# Nanobody design against an actinomycete core-binding domain protein

The target was a core-binding (CB) domain-containing protein from Actinomycetes.

Target sequence: MVGDEYYPDHLLPVIREQEVRYRRFAELREQVLLEYGYNTARAYWGDLEDVFRWAVERDKDVLALTEKDVKQYIALLRRRKYSHNTIRRHVTTLRKLYDELISRGHRNDNPAKRVIVTSVATKPNAV

Starting nanobody, numbered sequentially: DVQLVESGGGLVQPGGSLRLSCAASESIQSTLRMAWYRQGPGEQRELVAVISNDGVTSYADSVKGRFTISRDNAKNMVYLLMSNLRPEDTAVYYCNRNRRDPWGQGTQVTVSS

Modelled complex:
Amino acid sequence: MVGDEYYPDHLLPVIREQEVRYRRFAELREQVLLEYGYNTARAYWGDLEDVFRWAVERDKDVLALTEKDVKQYIALLRRRKYSHNTIRRHVTTLRKLYDELISRGHRNDNPAKRVIVTSVATKPNAV
Amino acid sequence: DVQLVESGGGLVQPGGSLRLSCAASESIQSTLRMAWYRQGPGEQRELVAVISNDGVTSYADSVKGRFTISRDNAKNMVYLLMSNLRPEDTAVYYCNRNRRDPWGQGTQVTVSS
Repeated sequence: MVGDEYYPDHLLPVIREQEVRYRRFAELREQVLLEYGYNTARAYWGDLEDVFRWAVERDKDVLALTEKDVKQYIALLRRRKYSHNTIRRHVTTLRKLYDELISRGHRNDNPAKRVIVTSVATKPNAV
Repeated sequence: DVQLVESGGGLVQPGGSLRLSCAASESIQSTLRMAWYRQGPGEQRELVAVISNDGVTSYADSVKGRFTISRDNAKNMVYLLMSNLRPEDTAVYYCNRNRRDPWGQGTQVTVSS
């Protein structure tokens, strides 16, 4: 048995919910991507898949992320050494995802709206 | 780390009701699953109920039909409404993000005739 002890059978409906959430996320991803050409859509698809995987690994609801969650995700992308432009693209894609959720009435705020991506991670070492 | 503080336990007669509360120190808005566990004297801690962020619930067979889990993300609260309590429900009750946090002090529920 892997993980904490085992998953009792009465919890299986909740555990299986991740498959349903992935299908909902995939539909949302399709709507966000409909307006873009192939190369842009392909890059944004990867961005959205990555954030979904990150959320699943941390038992987070990707559709309900807070600004703090988004900042944590961006910090991960910096630790992966992604370029400034790549990280900015991820933030842009997240903004589009949450704008789509707002337009559908599923939430009333965009947690990526005020997130700023700087070109260099500055360390306080001048003191 | 999120601190989770359980309350609402007490001494109650069989057939009685209690409502347990769990207050989180940080937002649970994006937390997919919240859960209640219990541990009786000399027993292993067991999962009692789970609620997902979209409201899907699941219960241990021993409490199904008697207990109701709920969450209020705006208030950072999780609840367990316990009805028709039995002596075997006597335990310390804990809430947790599906085993992701250190365990809190819990809240004692004692069902005694």

All structures here were modeled, and every effect on binding is a prediction rather than a measurement.

## Trial 1

Together, S30T and L32V in CDR1 were predicted to impair binding severely. The binder's S30 had hydrogen-bonded to target D69 and, backbone to backbone, to D61, while L32 lay against target R21 and D59–D61. The variant had no reliable pose, though threonine's extra methyl may have crowded the serine's site.

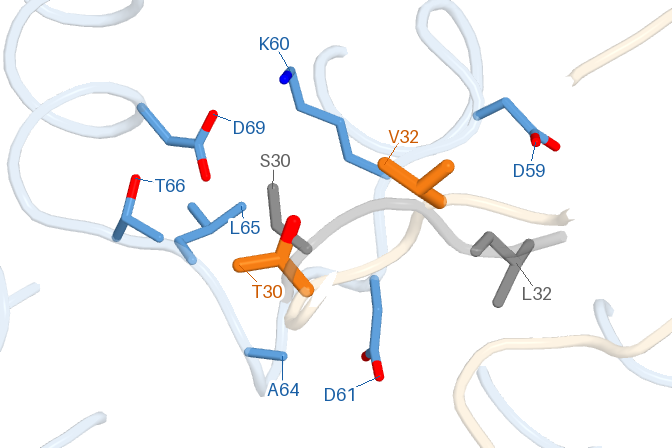
L32V and S30T near target D59, D61 and D69, with old side chains gray, new ones orange and target residues blue. Here and below, any dashes link polar atoms that lie close in one sampled model; some don't hold up in repeat predictions, and the text doesn't count them.

## Trial 2

S30N in CDR1, with N98D and R99H in CDR3, was predicted to impair binding greatly. No convincing complex emerged. The binder's N98 had only grazed target D59 and R99 had no consistent partner, leaving S30 as the only well-engaged residue replaced.

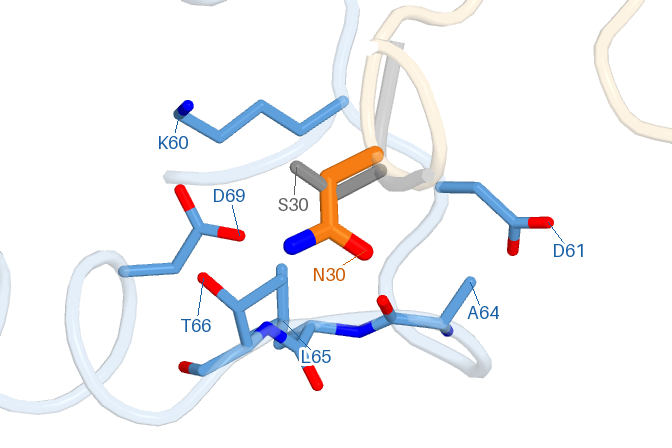
S30N beside target D61, L65 and D69.

## Trial 3

Pairing L32A in CDR1 with D54N in CDR2 left predicted binding essentially unchanged. Alanine kept the backbone hydrogen bond to target D59 but stopped packing against R21 and D61. Asparagine exchanged salt bridges with target R21 and R24 for a hydrogen bond to E17, removing a like-charge pairing, and binder N53 gained a hydrogen bond to R21. Gains and losses may have canceled, and the starting sequence remained the working design.

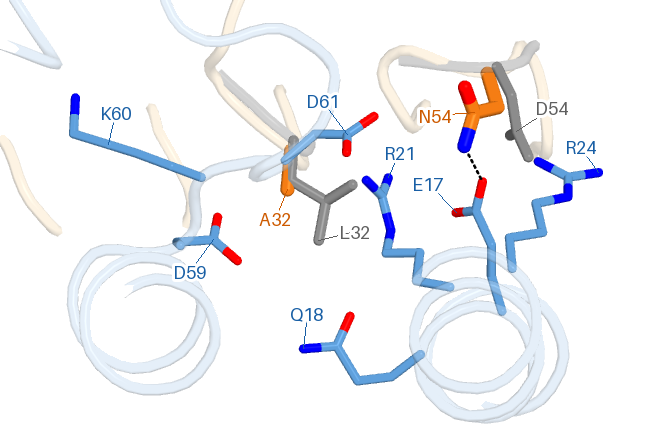
L32A and D54N among target E17, R21, R24 and D59.

## Trial 4

A large predicted impairment of binding followed R33E in CDR1 and Y59P in CDR2. The model could not place the variant reliably. Glutamate put a negative charge where binder R33 had formed a salt bridge with target D59, and proline may have distorted the binder's backbone near target H10.

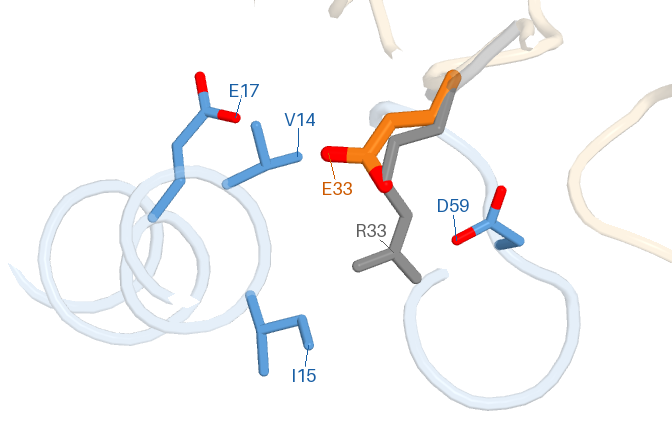
R33E near target V14, E17 and D59.

## Trial 5

S52W and N53W in CDR2, plus N98H in CDR3, were predicted to impair binding sharply. The binder's S52 and N53 had hydrogen-bonded to target E17 and D61, respectively. Adjacent tryptophans were plausibly too bulky for these polar sites, although no dependable pose showed this.

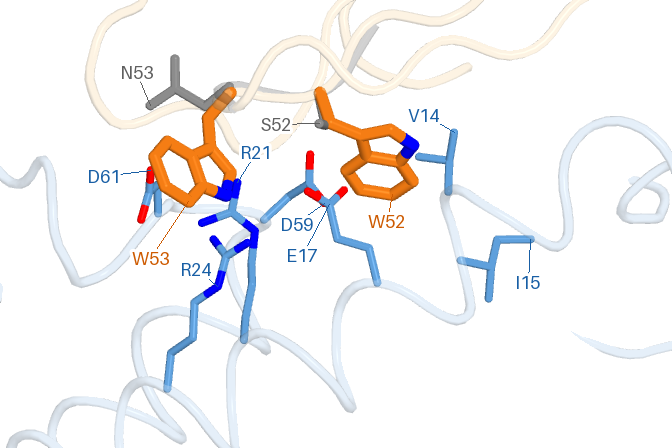
N53W and S52W near target E17, R21 and D61.

## Trial 6

The CDR1 pair T31K and R33Q was predicted to impair binding heavily, leaving the pose uncertain. Binder T31 had only brushed target D59, whereas R33 had formed a salt bridge that glutamine could not reproduce. The added bulk of lysine could equally have been responsible.

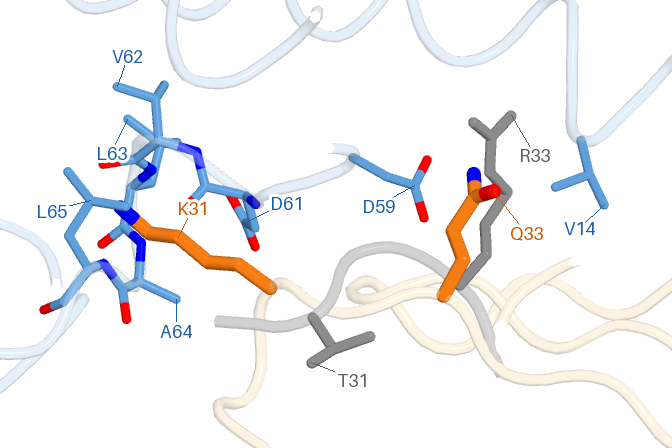
R33Q and T31K near target V14, D59 and D61.

## Trial 7

L32V in CDR1 and Y59D in CDR2 were predicted to improve binding, and this variant became the working design. Valine retained leucine's packing and backbone hydrogen bond, while binder position 59 still only skimmed target H10. Binder S30 gained packing against target A64, and N53 gained a hydrogen bond to R21 but lost packing against D61. Binder D54 also approached the like-charged target D61.

The smaller valine may have let the loops settle differently. Its acceptance here cast suspicion on S30T in trial 1.

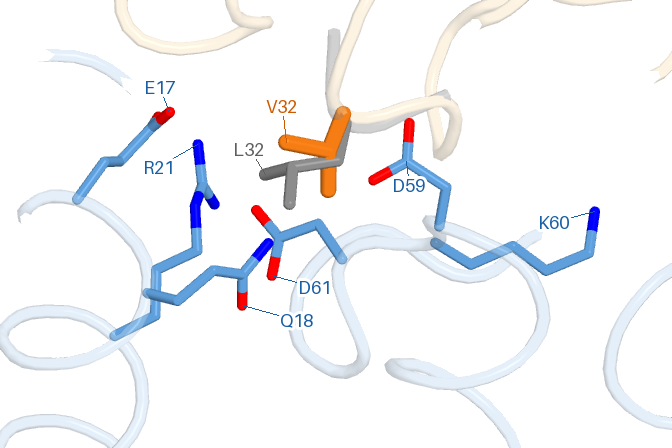
L32V beside target R21, D59, K60 and D61.

## Trial 8

Reverting V32L in CDR1 alongside N53S and D54E in CDR2 was predicted to impair binding substantially. Leucine kept valine's contacts, serine still hydrogen-bonded to target R21 and D61, and glutamate preserved the salt bridges to R21 and R24. However, binder S30 lost its packing against target A64, and R33 lost its backbone hydrogen bond to target D59. CDR1 may therefore have been less well seated.

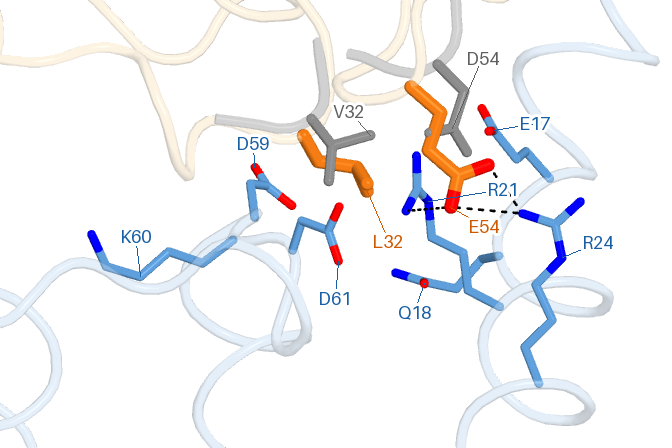
V32L and D54E among target E17, R21, R24 and D61.

## Trial 9

With E26D in CDR1 and S52P in CDR2, the prediction was greatly impaired binding. No reliable pose was found. Aspartate shortened the side chain that had reached target K68, and proline removed the hydroxyl that had bonded to target E17.

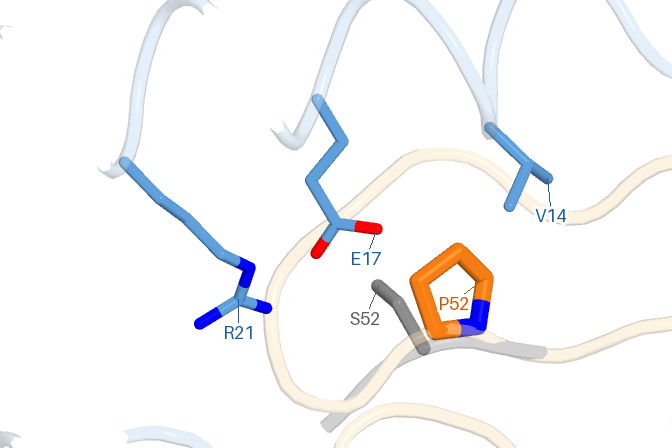
S52P near target V14, E17 and R21.

## Trial 10

S30D in CDR1, combined with N53G and D54W in CDR2, was predicted to impair binding severely. The complex was too uncertain to interpret, but aspartate at binder position 30 could have repelled target D69. Glycine also removed the side chain bridging target R21 and D61, and tryptophan could not form D54's salt bridges.

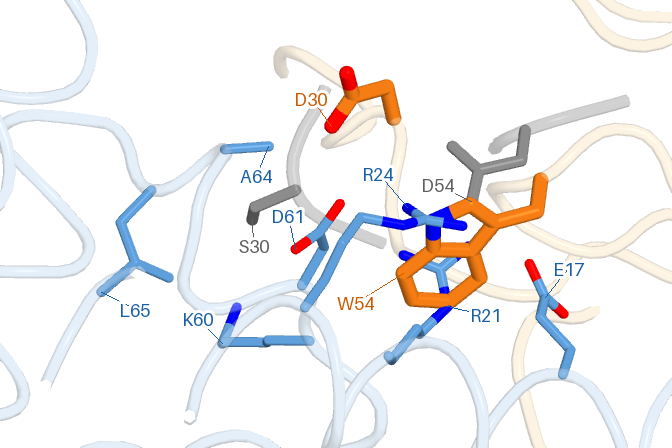
D54W and S30D near target R21, R24, D61 and L65.

## Trial 11

E26K, S58M and R100M, one in each CDR, brought a large predicted impairment of binding. The variant lacked a credible pose. Lysine reversed the charge facing target K68, while the methionines replaced residues that had hydrogen-bonded to the target backbone, binder S58 at H10 and R100 at E57.

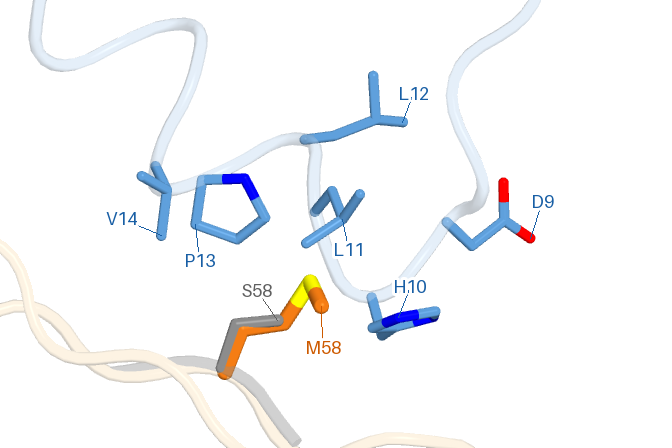
S58M near target H10, L11 and V14.

## Trial 12

Another mutation in each CDR, Q29G, S58Q and R100G, was predicted to impair binding greatly. Placement on the target was unresolved. The glycines stripped away binder Q29's contacts with target A64 and T66, and R100's with E57, R58 and D59. Glutamine may also have been too long for the site at target H10.

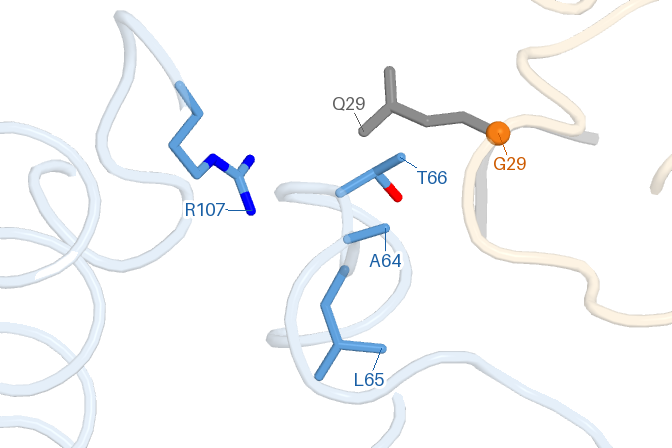
Q29G beside target A64, L65 and T66.

## Trial 13

E26Q and S30M in CDR1, with S52R in CDR2, were predicted to impair binding sharply. Glutamine removed the charge paired with target K68, and long side chains replaced the serines bonded to target D69 and E17. Crowding was plausible, but there was no trustworthy pose to inspect.

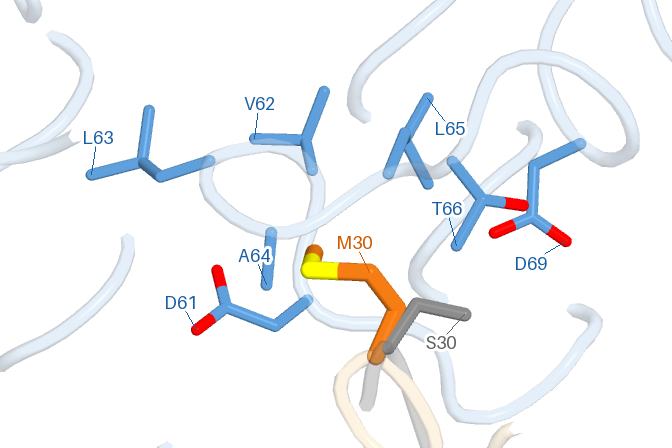
S30M near target D61, L65 and D69.

## Trial 14

R33H in CDR1, with D54L and the reversion D59Y in CDR2, was predicted to improve binding. All were carried into the working design. Histidine kept arginine's packing against target V14 and D59 and its backbone hydrogen bond, replacing the salt bridge to D59 with a hydrogen bond. Leucine gave up the salt bridges to target R21 and R24 and packed against R21 instead. Binder Y59 remained marginal at target H10.

Removing the negative charge near target E17 and D61 may have helped, although D54N had brought no net gain when paired with L32A.

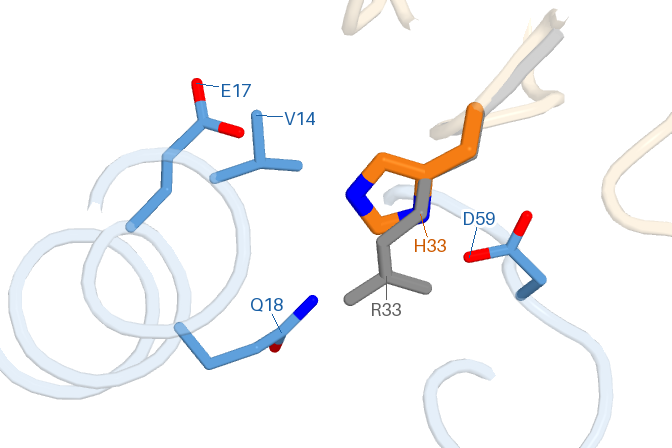
R33H beside target V14, E17 and D59.

## Trial 15

For S27R and S30K in CDR1 plus N98D in CDR3, the model predicted heavily impaired binding and no dependable pose. Binder S27 and N98 had been peripheral. Lysine at position 30 could in principle have paired with target D69, so its size was a likelier problem than its charge, though N98D also added an acid near target D59.

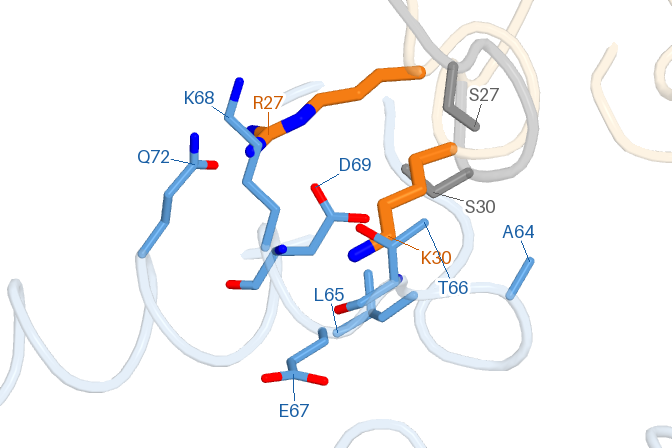
S30K and S27R near target T66, K68 and D69.

## Trial 16

The conservative CDR2 mutations N53Q and S58T were predicted to impair binding greatly. Glutamine kept asparagine's contacts with target R21 and D61. Threonine packed against target H10 but lost serine's hydrogen bond to its backbone. That loss may have mattered, though the contacts hardly explained so large an effect.

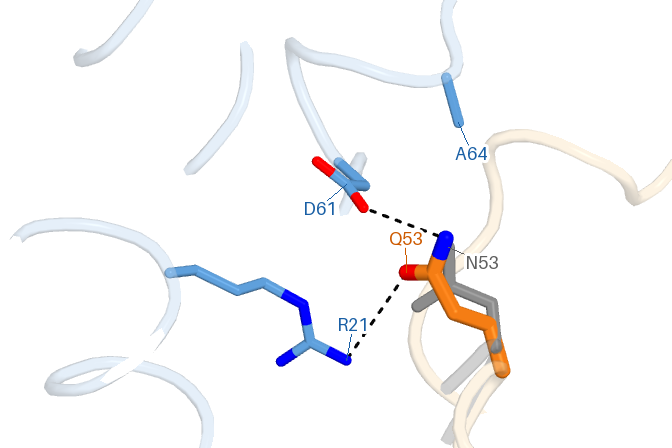
N53Q near target R21, D61 and A64.

## Trial 17

Combining E26Q and V32D in CDR1 with N98L in CDR3 was predicted to impair binding severely. The pose was again uncertain. Aspartate placed a negative charge where valine had nestled against target D59 and D61, probably a poor match, and glutamine could not maintain the salt bridge to target K68.

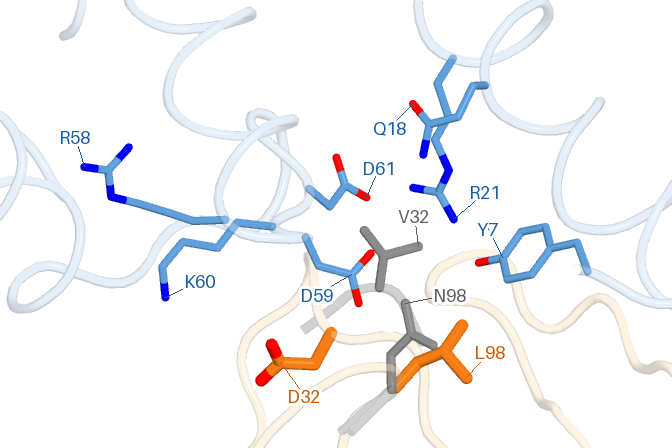
V32D and N98L near target Y7, R21, D59 and D61.

## Trial 18

S58V in CDR2 and R100L in CDR3 were predicted to impair binding substantially, and the pose shifted. Valine lost the hydrogen bond to the target H10 backbone and packed against V14 instead. Leucine made no lasting contact where arginine had rested against target R58 and D59. Either loss could have let the binder move.

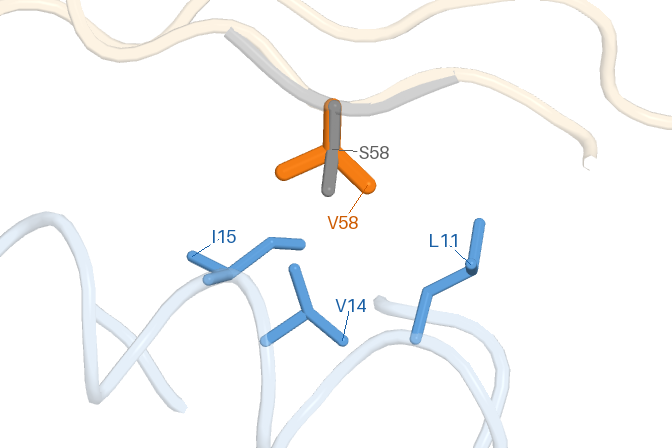
S58V near target L11, V14 and I15.

## Final design and target preferences

The best design came from trial 14 and differed from the start by L32V, R33H and D54L. It had a confidently modeled interface and was predicted to bind far better than the starting nanobody.

Final sequence: DVQLVESGGGLVQPGGSLRLSCAASESIQSTVHMAWYRQGPGEQRELVAVISNLGVTSYADSVKGRFTISRDNAKNMVYLLMSNLRPEDTAVYYCNRNRRDPWGQGTQVTVSS

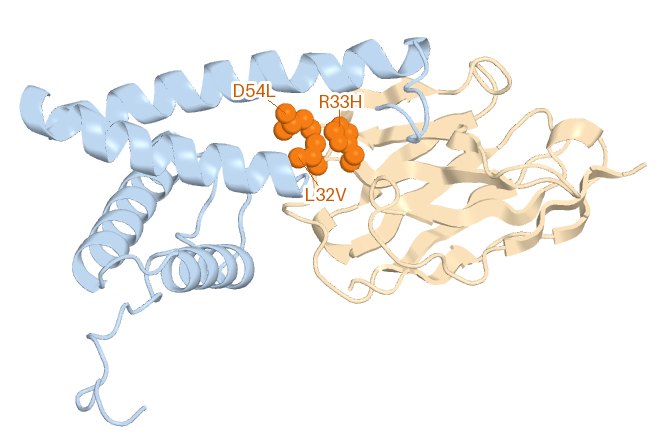
The final complex, with the target pale blue, the binder pale orange and side chains differing from the start as orange spheres.

Because mutations always came in groups, preferences at individual positions remain inferences. The predictions favored a CDR1 held against target D59 and D61 by backbone hydrogen bonds from binder positions 30, 32 and 33. They favored serine at 30 for target D69, a compact hydrophobic residue such as valine at 32, and histidine or arginine at 33 for target D59. Binder E26 paired with target K68, and Q29 engaged A64 and T66.

In CDR2, the models favored small polar residues: S52 for target E17, N53 for R21 and D61, and S58 for the H10 backbone. Leucine at 54 suited the flank of target R21 without needing a salt bridge. Further packing came from binder L47 against target L11, V56 against P13 and E17, and R100 against R58 and D59.

The predictions argued against replacing the binder's serines at 30, 52 and 58, putting acidic residues at 30, 32 or 33, or giving up E26, N53 or R100.